Designing a minibinder against ribosomal protein uS3

Our target was uS3, a protein of the small ribosomal subunit, from Candidatus Nardonella dryophthoridicola. Its site spanned a helical surface, where isoleucines and leucines lay among charged side chains, and a set of strands bearing basic, polar and hydrophobic residues, with loops nearby.

The target sequence: MGQKVNPLGFRLGFIKKWNSLWFSNNKKKIIDNIEKDILLRSYLKNNLPNNYISNIIIEFLYMNIIINIVTSKPGIIIGKKGEDIDKLRIGIVKMLNNKYIKLNVIELKDYNLDSSIIANNISYQIERKISFRKIMKRYINNVMKYGALGVKIQVNGRLGGAEISRREWYKEGRIPLHTIRANIDFSQSIAKTNYGIIGIKVWIFKKNK

The starting binder, 77 residues long: DEKEEEIEEIIESIIEYAIEIALLLMALERQYKKVKKSSSKKTKKKAKKMMKLVIEYLMETALLMLVDIEELKEVLQ

A model of the two together, with the target as the first chain:
Amino acid sequence: MGQKVNPLGFRLGFIKKWNSLWFSNNKKKIIDNIEKDILLRSYLKNNLPNNYISNIIIEFLYMNIIINIVTSKPGIIIGKKGEDIDKLRIGIVKMLNNKYIKLNVIELKDYNLDSSIIANNISYQIERKISFRKIMKRYINNVMKYGALGVKIQVNGRLGGAEISRREWYKEGRIPLHTIRANIDFSQSIAKTNYGIIGIKVWIFKKNK
Amino acid sequence: DEKEEEIEEIIESIIEYAIEIALLLMALERQYKKVKKSSSKKTKKKAKKMMKLVIEYLMETALLMLVDIEELKEVLQ
Repeated sequence: MGQKVNPLGFRLGFIKKWNSLWFSNNKKKIIDNIEKDILLRSYLKNNLPNNYISNIIIEFLYMNIIINIVTSKPGIIIGKKGEDIDKLRIGIVKMLNNKYIKLNVIELKDYNLDSSIIANNISYQIERKISFRKIMKRYINNVMKYGALGVKIQVNGRLGGAEISRREWYKEGRIPLHTIRANIDFSQSIAKTNYGIIGIKVWIFKKNK
Repeated sequence: DEKEEEIEEIIESIIEYAIEIALLLMALERQYKKVKKSSSKKTKKKAKKMMKLVIEYLMETALLMLVDIEELKEVLQ
């Protein structure tokens, strides 16, 4: 299946060997990195204009911490002559007491094709009681309009306040779920409604580069 | 079988969330031990703040796992 976006950027690497995770002598280091990840994400949440940020990817490479901020508006994050990003880096260095911090800003050129943004927008609108079918159809049309090869949007839960939980999905184009790791952008989100929790899954098949 | 593959993927997603929850609980337990054992007011306050952040992550991850479990239940009908 496609890639899953997680708030802990390193954990996908060791999940594939999760049986050995419980017997690792590196348990203390794993917990250390999780705590650092949480601190970093809290700091960035408080110091960045969150409405422009798609994802924050944190990599722990030996002593180095690489932070990639994926944003639709990199100029706002960087600031004049790099003033704002330098302030951010200095704050992170001070907070973690680690001078080996690399802070990158990555431009999200096709925010209309980003599964994370779309999943979160769908969640927001479902929480505001907009029809989930209208939302799903609108975003499918929009994603296909911007050049996706395929899109699938799925919701599950007490849809529209129904007594029984159910799963509905809409798909256009192709979503090749097998093997070759076609460029499928996957994200998951939740919407908290008066009737319970609705799960949201978005798959976007993009052209390879 | 396409339905069988879908079930396997949902289960794999649930396992990944469960592993994340276990790791977050280990971090939470470590911070709670600092609250219990430290004589430093500054250290206790810092640990309590970290515990609040970890709990927020736990809640979000648990909700993601819950909706996957609900999906699995529906698919297995």

The binder met this site with two helices. Its Leu23, Met26, Arg30 and Met50 faced the target's helical surface, while the stretch from its Leu63 to Glu74 ran along the strands. Each round tried one or more substitutions on the incumbent, the best design up to that point. All structures and binding changes were computed, not measured, and reflect how a structure prediction model rated each variant's interface.

1. We began with E9T/A27G/E71P, and predicted affinity decreased sharply. In the binder's second helix, Glu71 had formed a hydrogen bond with target Gln154 and salt bridges with target Arg167 and Lys201. Proline still rested against Arg167 but made none of those polar interactions, and the binder shifted on the target. Binder positions 9 and 27, in the first helix, made at most glancing contact before or after. Losing the carboxylate was a plausible cause, but proline and glycine both tend to destabilize helices, and this round could not separate the effects.

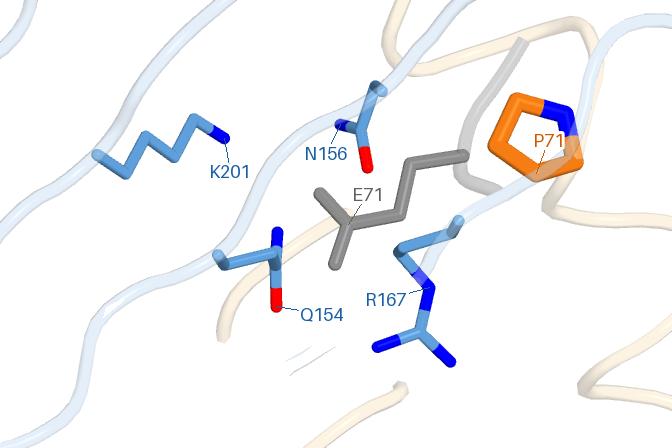
E71P is shown with the old side chain in gray, the new one in orange, and target Gln154, Asn156, Arg167 and Lys201 in blue. These views use one predicted model apiece and draw its polar contacts as dashes; the discussion ignores those that don't recur across predictions.

2. The single substitution V54R was predicted to bind far more weakly than the starting design. Binder Val54, in the second helix, had only grazed target Ile38. Arginine reached out to hydrogen-bond with the backbone of target Glu35, and the binder settled differently, its Glu16 leaving target Ile15 and its Met26 leaving target Lys27. A long, charged side chain probably could not fit beside this hydrophobic patch without displacing the helices.

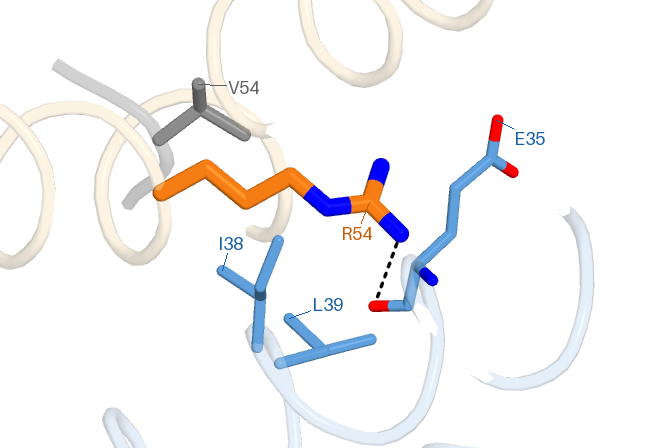
V54R is shown with target Glu35, Ile38 and Leu39.

3. Next came I10Q/S13E/M26Q, all in the first helix, and the predicted effect was negative. Binder Glu13 gained a salt bridge to target Lys201, while position 10 stayed at the fringe of the interface. Binder Met26 had lain against target Lys27 and Ile31, but glutamine kept only the lysine contact. Farther away, binder Val67 lost its backbone hydrogen bond to target Asn156 and its contact with target Ile197. A polar amide may have suited the isoleucine poorly, though no substitution could be blamed individually. The starting design remained the incumbent.

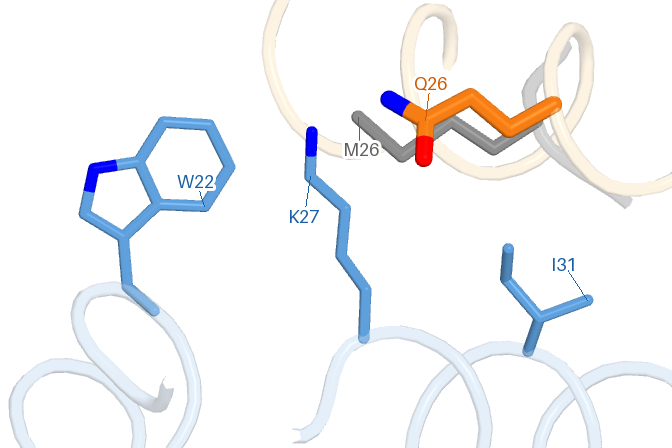
M26Q is shown with target Trp22, Lys27 and Ile31.

4. With E74Y, near the end of the second helix, predicted affinity increased. The binder's glutamate had leaned on target Arg166 and hydrogen-bonded to the backbone of target Arg167. Tyrosine gave up that bond and lay against both arginines. Aromatic rings pair well with arginine's flat guanidinium group and aliphatic stem, which likely explained the gain. This variant became the incumbent.

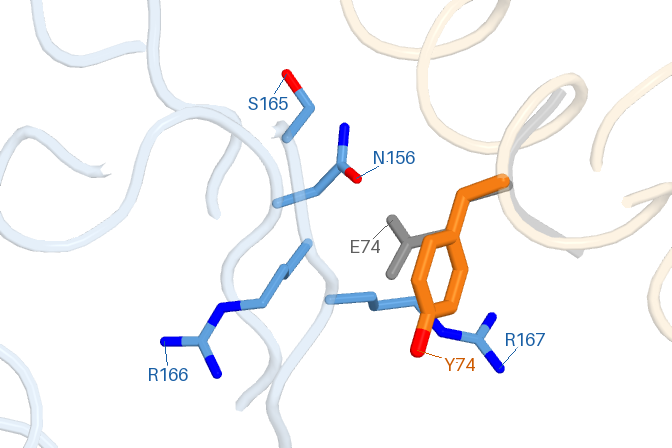
E74Y is shown with target Asn156, Ser165, Arg166 and Arg167.

5. Adding Q31N/Y57F/L64Y gave a design expected to be a stronger binder than that incumbent. In the first helix, Asn31 preserved the hydrogen bond that glutamine had made to target Glu35. In the second, Tyr57 had held no consistent contact in the incumbent, whereas Phe57 nestled against target Arg11, Ile38 and Arg41. Binder Tyr64 kept leucine's contacts with target Gln188 and Ile190 and extended them to target Arg11 and Ser189. Broader aromatic packing was a reasonable explanation, although the credit belonged to the set. All three substitutions were carried forward with E74Y.

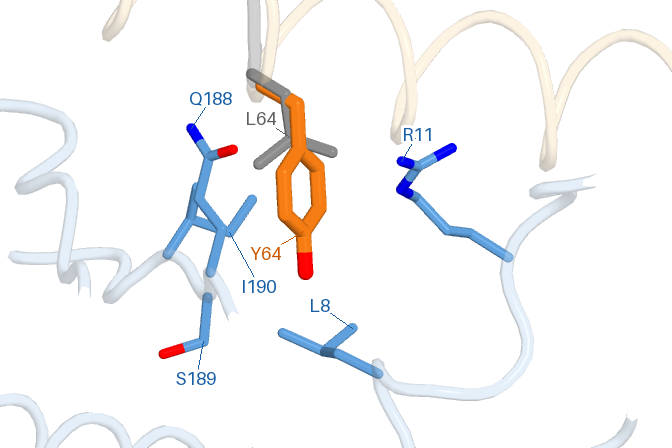
L64Y is shown with target Leu8, Arg11, Gln188, Ser189 and Ile190.

6. A27V left predicted affinity essentially unchanged. Alanine, in the binder's first helix, had just brushed target Ile31, Ile34 and Glu35, and valine made fuller contact with each. However, binder Leu24 lost its contact with target Ile38, so the gain and loss may have cancelled. The incumbent kept its alanine.

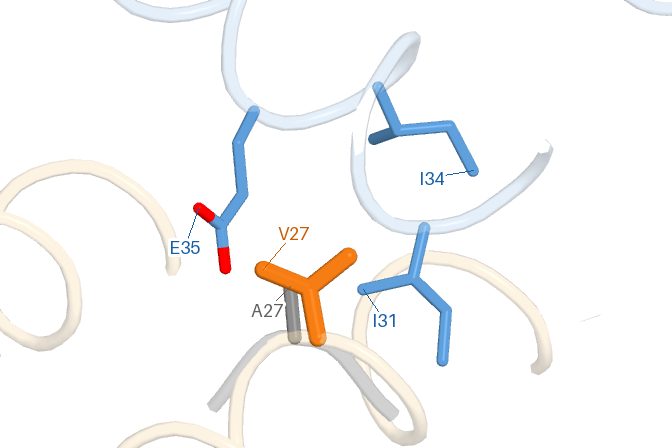
A27V is shown with target Ile31, Ile34 and Glu35.

7. For E12H, the predicted effect was neutral, and the incumbent stood. Neither glutamate nor histidine at this first-helix position engaged the target consistently, so the interface presumably had little to gain or lose.

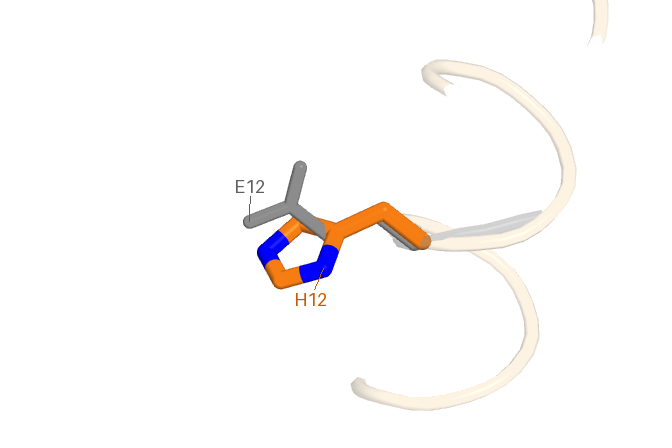
E12H is shown with no target residue near enough to be drawn.

8. The M26W variant was predicted to bind about as tightly as the incumbent and was not kept. Tryptophan covered target Lys27 and Ile31 just as methionine had, while binder Met50 slipped away from target Ile38. Taken with the glutamine in round 3, this suggested that a hydrophobic side chain maintained the Ile31 contact, but that extra bulk bought nothing.

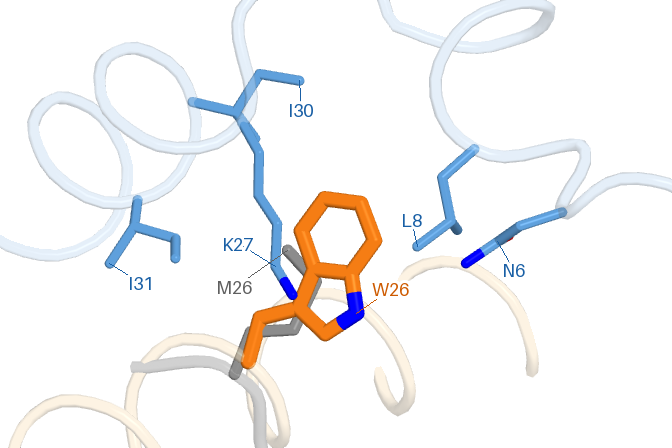
M26W is shown with target Asn6, Leu8, Lys27, Ile30 and Ile31.

9. L63M was expected neither to enhance nor to reduce affinity. Leucine, in the binder's second helix, had sat on target Ile190 and Ile197. Methionine held those contacts and also reached target Lys192, while binder Leu24 lost contact with target Ile38. Either hydrophobic side chain seemed adequate for this patch on the strands, and leucine stayed.

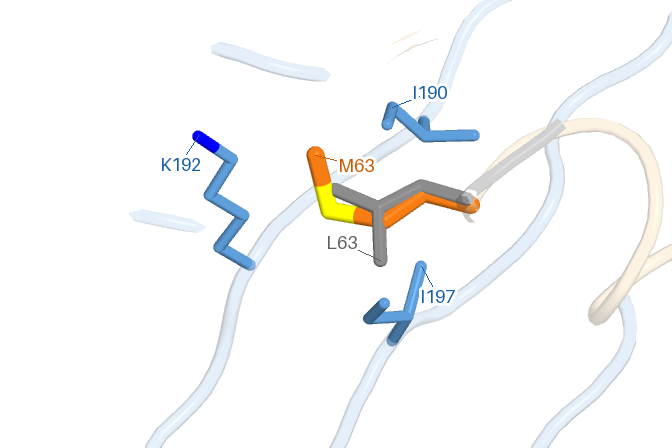
L63M is shown with target Ile190, Lys192 and Ile197.

10. The combination E16L/F57H/E70P was expected to reduce affinity. At binder position 16, leucine lost glutamate's contact with target Ile15. At 57, the smaller, more polar histidine only skimmed target Ile38, giving up phenylalanine's packing there and against target Arg11 and Arg41. Binder Glu70 had lightly touched target Asn156, Ser165 and Ile197, and proline had no lasting partner. Proline also lacks the backbone amide hydrogen that a helix relies on, so strain in the second helix may have mattered as much as the lost packing. The incumbent held.

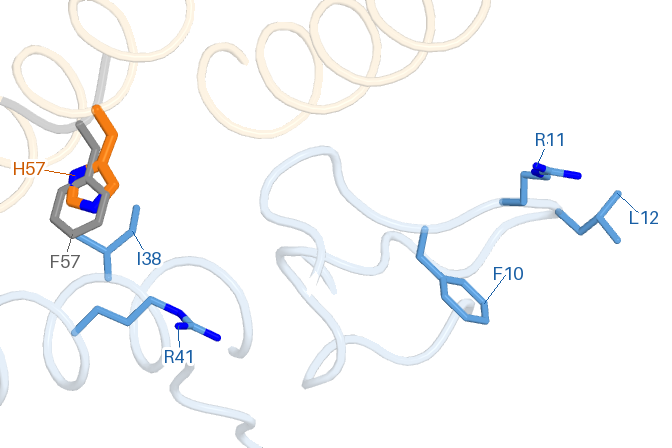
F57H is shown with target Phe10, Arg11, Leu12, Ile38 and Arg41.

11. E5Y/I19L/E71K produced what was expected to be a much weaker binder. Binder Tyr5 lost glutamate's hydrogen bond to target His178, and binder Lys71 lost the whole network with target Gln154, Arg167 and Lys201. The binder moved, and the salt bridge from its Glu6 to target Arg167 broke. Binder Leu19 did settle against target Ile15, Trp18 and Trp22, where isoleucine had made little contact. A likely source of trouble was the positive charge placed opposite a basic patch, though that substitution was not tested alone.

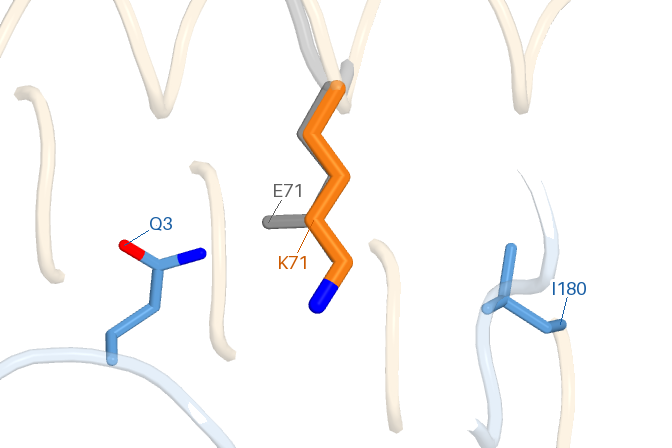
E71K is shown with target Gln3 and Ile180, with the old binder superimposed on the new pose.

12. With E16D, predicted affinity stayed about level. Binder Glu16 had rested on target Ile15, and the shorter aspartate instead formed a salt bridge with target Arg11. Binder Tyr17 and Glu20 also picked up contacts with target Pro7. The contacts did not explain why these additions brought no benefit, and the substitution was set aside.

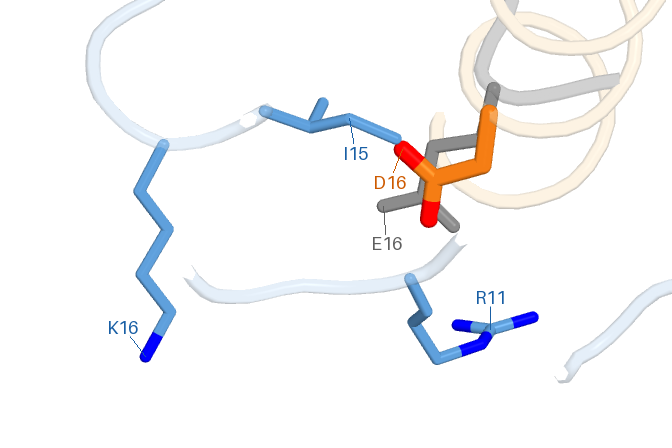
E16D is shown with target Arg11, Ile15 and Lys16.

13. L24V made no appreciable difference to predicted binding. Leucine, in the binder's first helix, had pressed against target Leu12 and Ile38, whereas the shorter valine scarcely reached them or target Ile34. That packing apparently contributed little on its own. The incumbent retained Leu24.

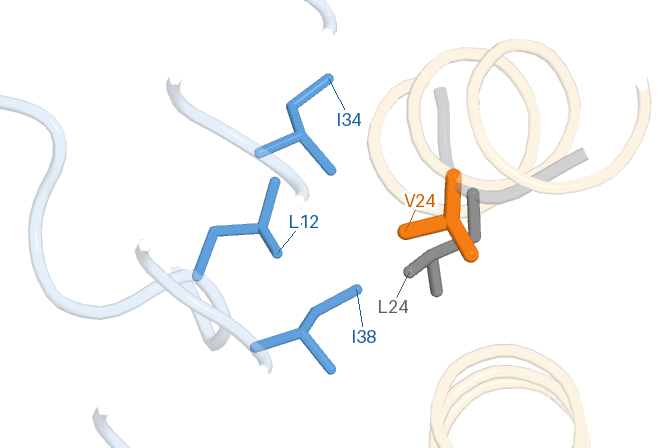
L24V is shown with target Leu12, Ile34 and Ile38.

14. Then came E5A/R30L/E71R, whose predicted effect was strongly negative. Binder Ala5 could not make the side-chain hydrogen bond to target His178. Binder Leu30 still touched target Ile31 but lacked arginine's salt bridges to target Asp32 and Glu35. Binder Arg71 kept none of glutamate's contacts, the binder shifted, and its Asp68 lost a hydrogen bond to target Gln188. Every variant that replaced binder Glu71 had now suffered a large predicted loss, which pointed to a need for the acid there, although other substitutions always accompanied it.

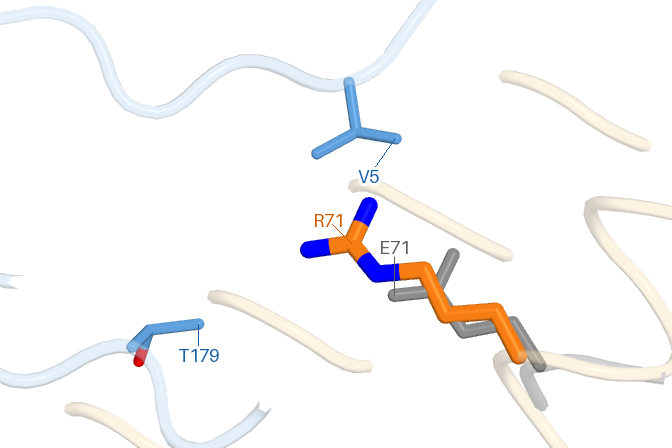
E71R is shown with target Val5 and Thr179, with the old binder superimposed on the new pose.

15. The E16S/F57K/E70D variant was predicted to bind about as well as the incumbent and was not adopted. Binder Ser16 left target Ile15, and binder Lys57 kept none of phenylalanine's packing. Meanwhile, binder Asp70 hydrogen-bonded to target Asn156 and Ser165, which glutamate had only brushed. Those bonds may have offset the losses, or the ring at 57 may have mattered less than its contacts implied. Round 10 had altered the same positions, and the comparison raised suspicion of its proline without isolating it.

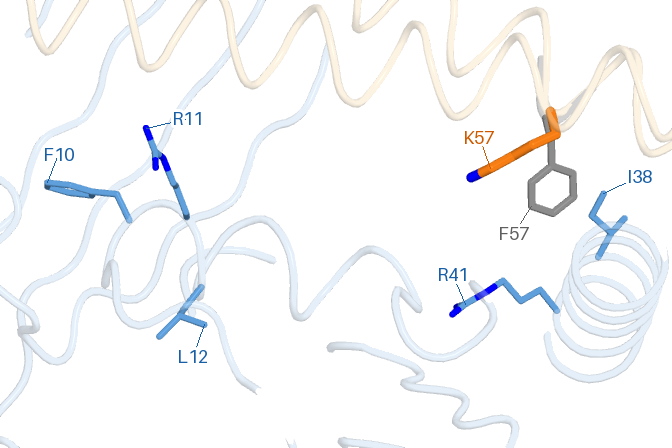
F57K is shown with target Phe10, Arg11, Leu12, Ile38 and Arg41.

16. After E16Q, predicted affinity was much the same, so the incumbent stayed. Glutamine loosened the contact with target Ile15. Elsewhere, binder Glu70 gained a hydrogen bond to target Ser165, and binder Met50 lost contact with target Ile38. Together with the aspartate result, this suggested that binder position 16 needed neither its charge nor its exact length.

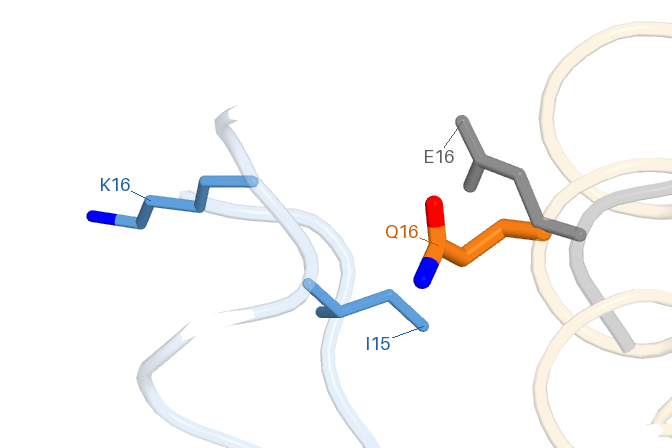
E16Q is shown with target Ile15 and Lys16.

The best design overall emerged from round 5 and carried Q31N/Y57F/L64Y/E74Y. It was predicted to bind more tightly than the starting design, and its interface was modelled with confidence.

The final sequence: DEKEEEIEEIIESIIEYAIEIALLLMALERNYKKVKKSSSKKTKKKAKKMMKLVIEFLMETALYMLVDIEELKYVLQ

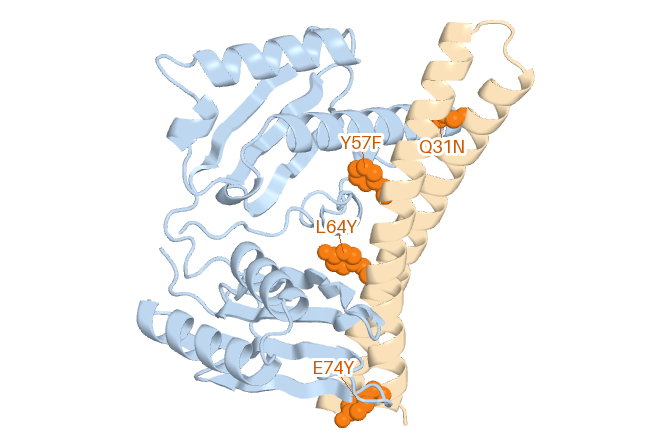
The whole final complex is shown with the target in pale blue, the binder in pale orange, and the side chains that differ from the start as orange spheres.

So what did this target want from a binder? Along the strands, the predictions favored acidic side chains facing target Arg167 and Lys201, most clearly binder Glu71, accompanied by Glu6 and Asp68. They also favored tyrosine at binder position 74, against target Arg166 and Arg167, the only gain traced to a single substitution. Hydrophobic binder residues at 63 and 67 covered target Ile190 and Ile197. Binder Tyr64, Phe57 and Asn31 were favored as a group, though the ring at 57 proved replaceable in one combination.

On the helical surface, the favored design kept hydrophobic side chains at binder positions 23, 26, 50 and 53 over target Ile31, Ile34 and Ile38, with binder Arg30 pairing with target Asp32 and Glu35. Binder positions 12, 16, 24, 26, 27 and 63 tolerated the single substitutions tried, and added contacts alone did not ensure higher predicted affinity. The predictions argued directly against arginine at binder position 54 and, on the evidence of combined substitutions, against a positive charge at 71 or proline at 70 or 71.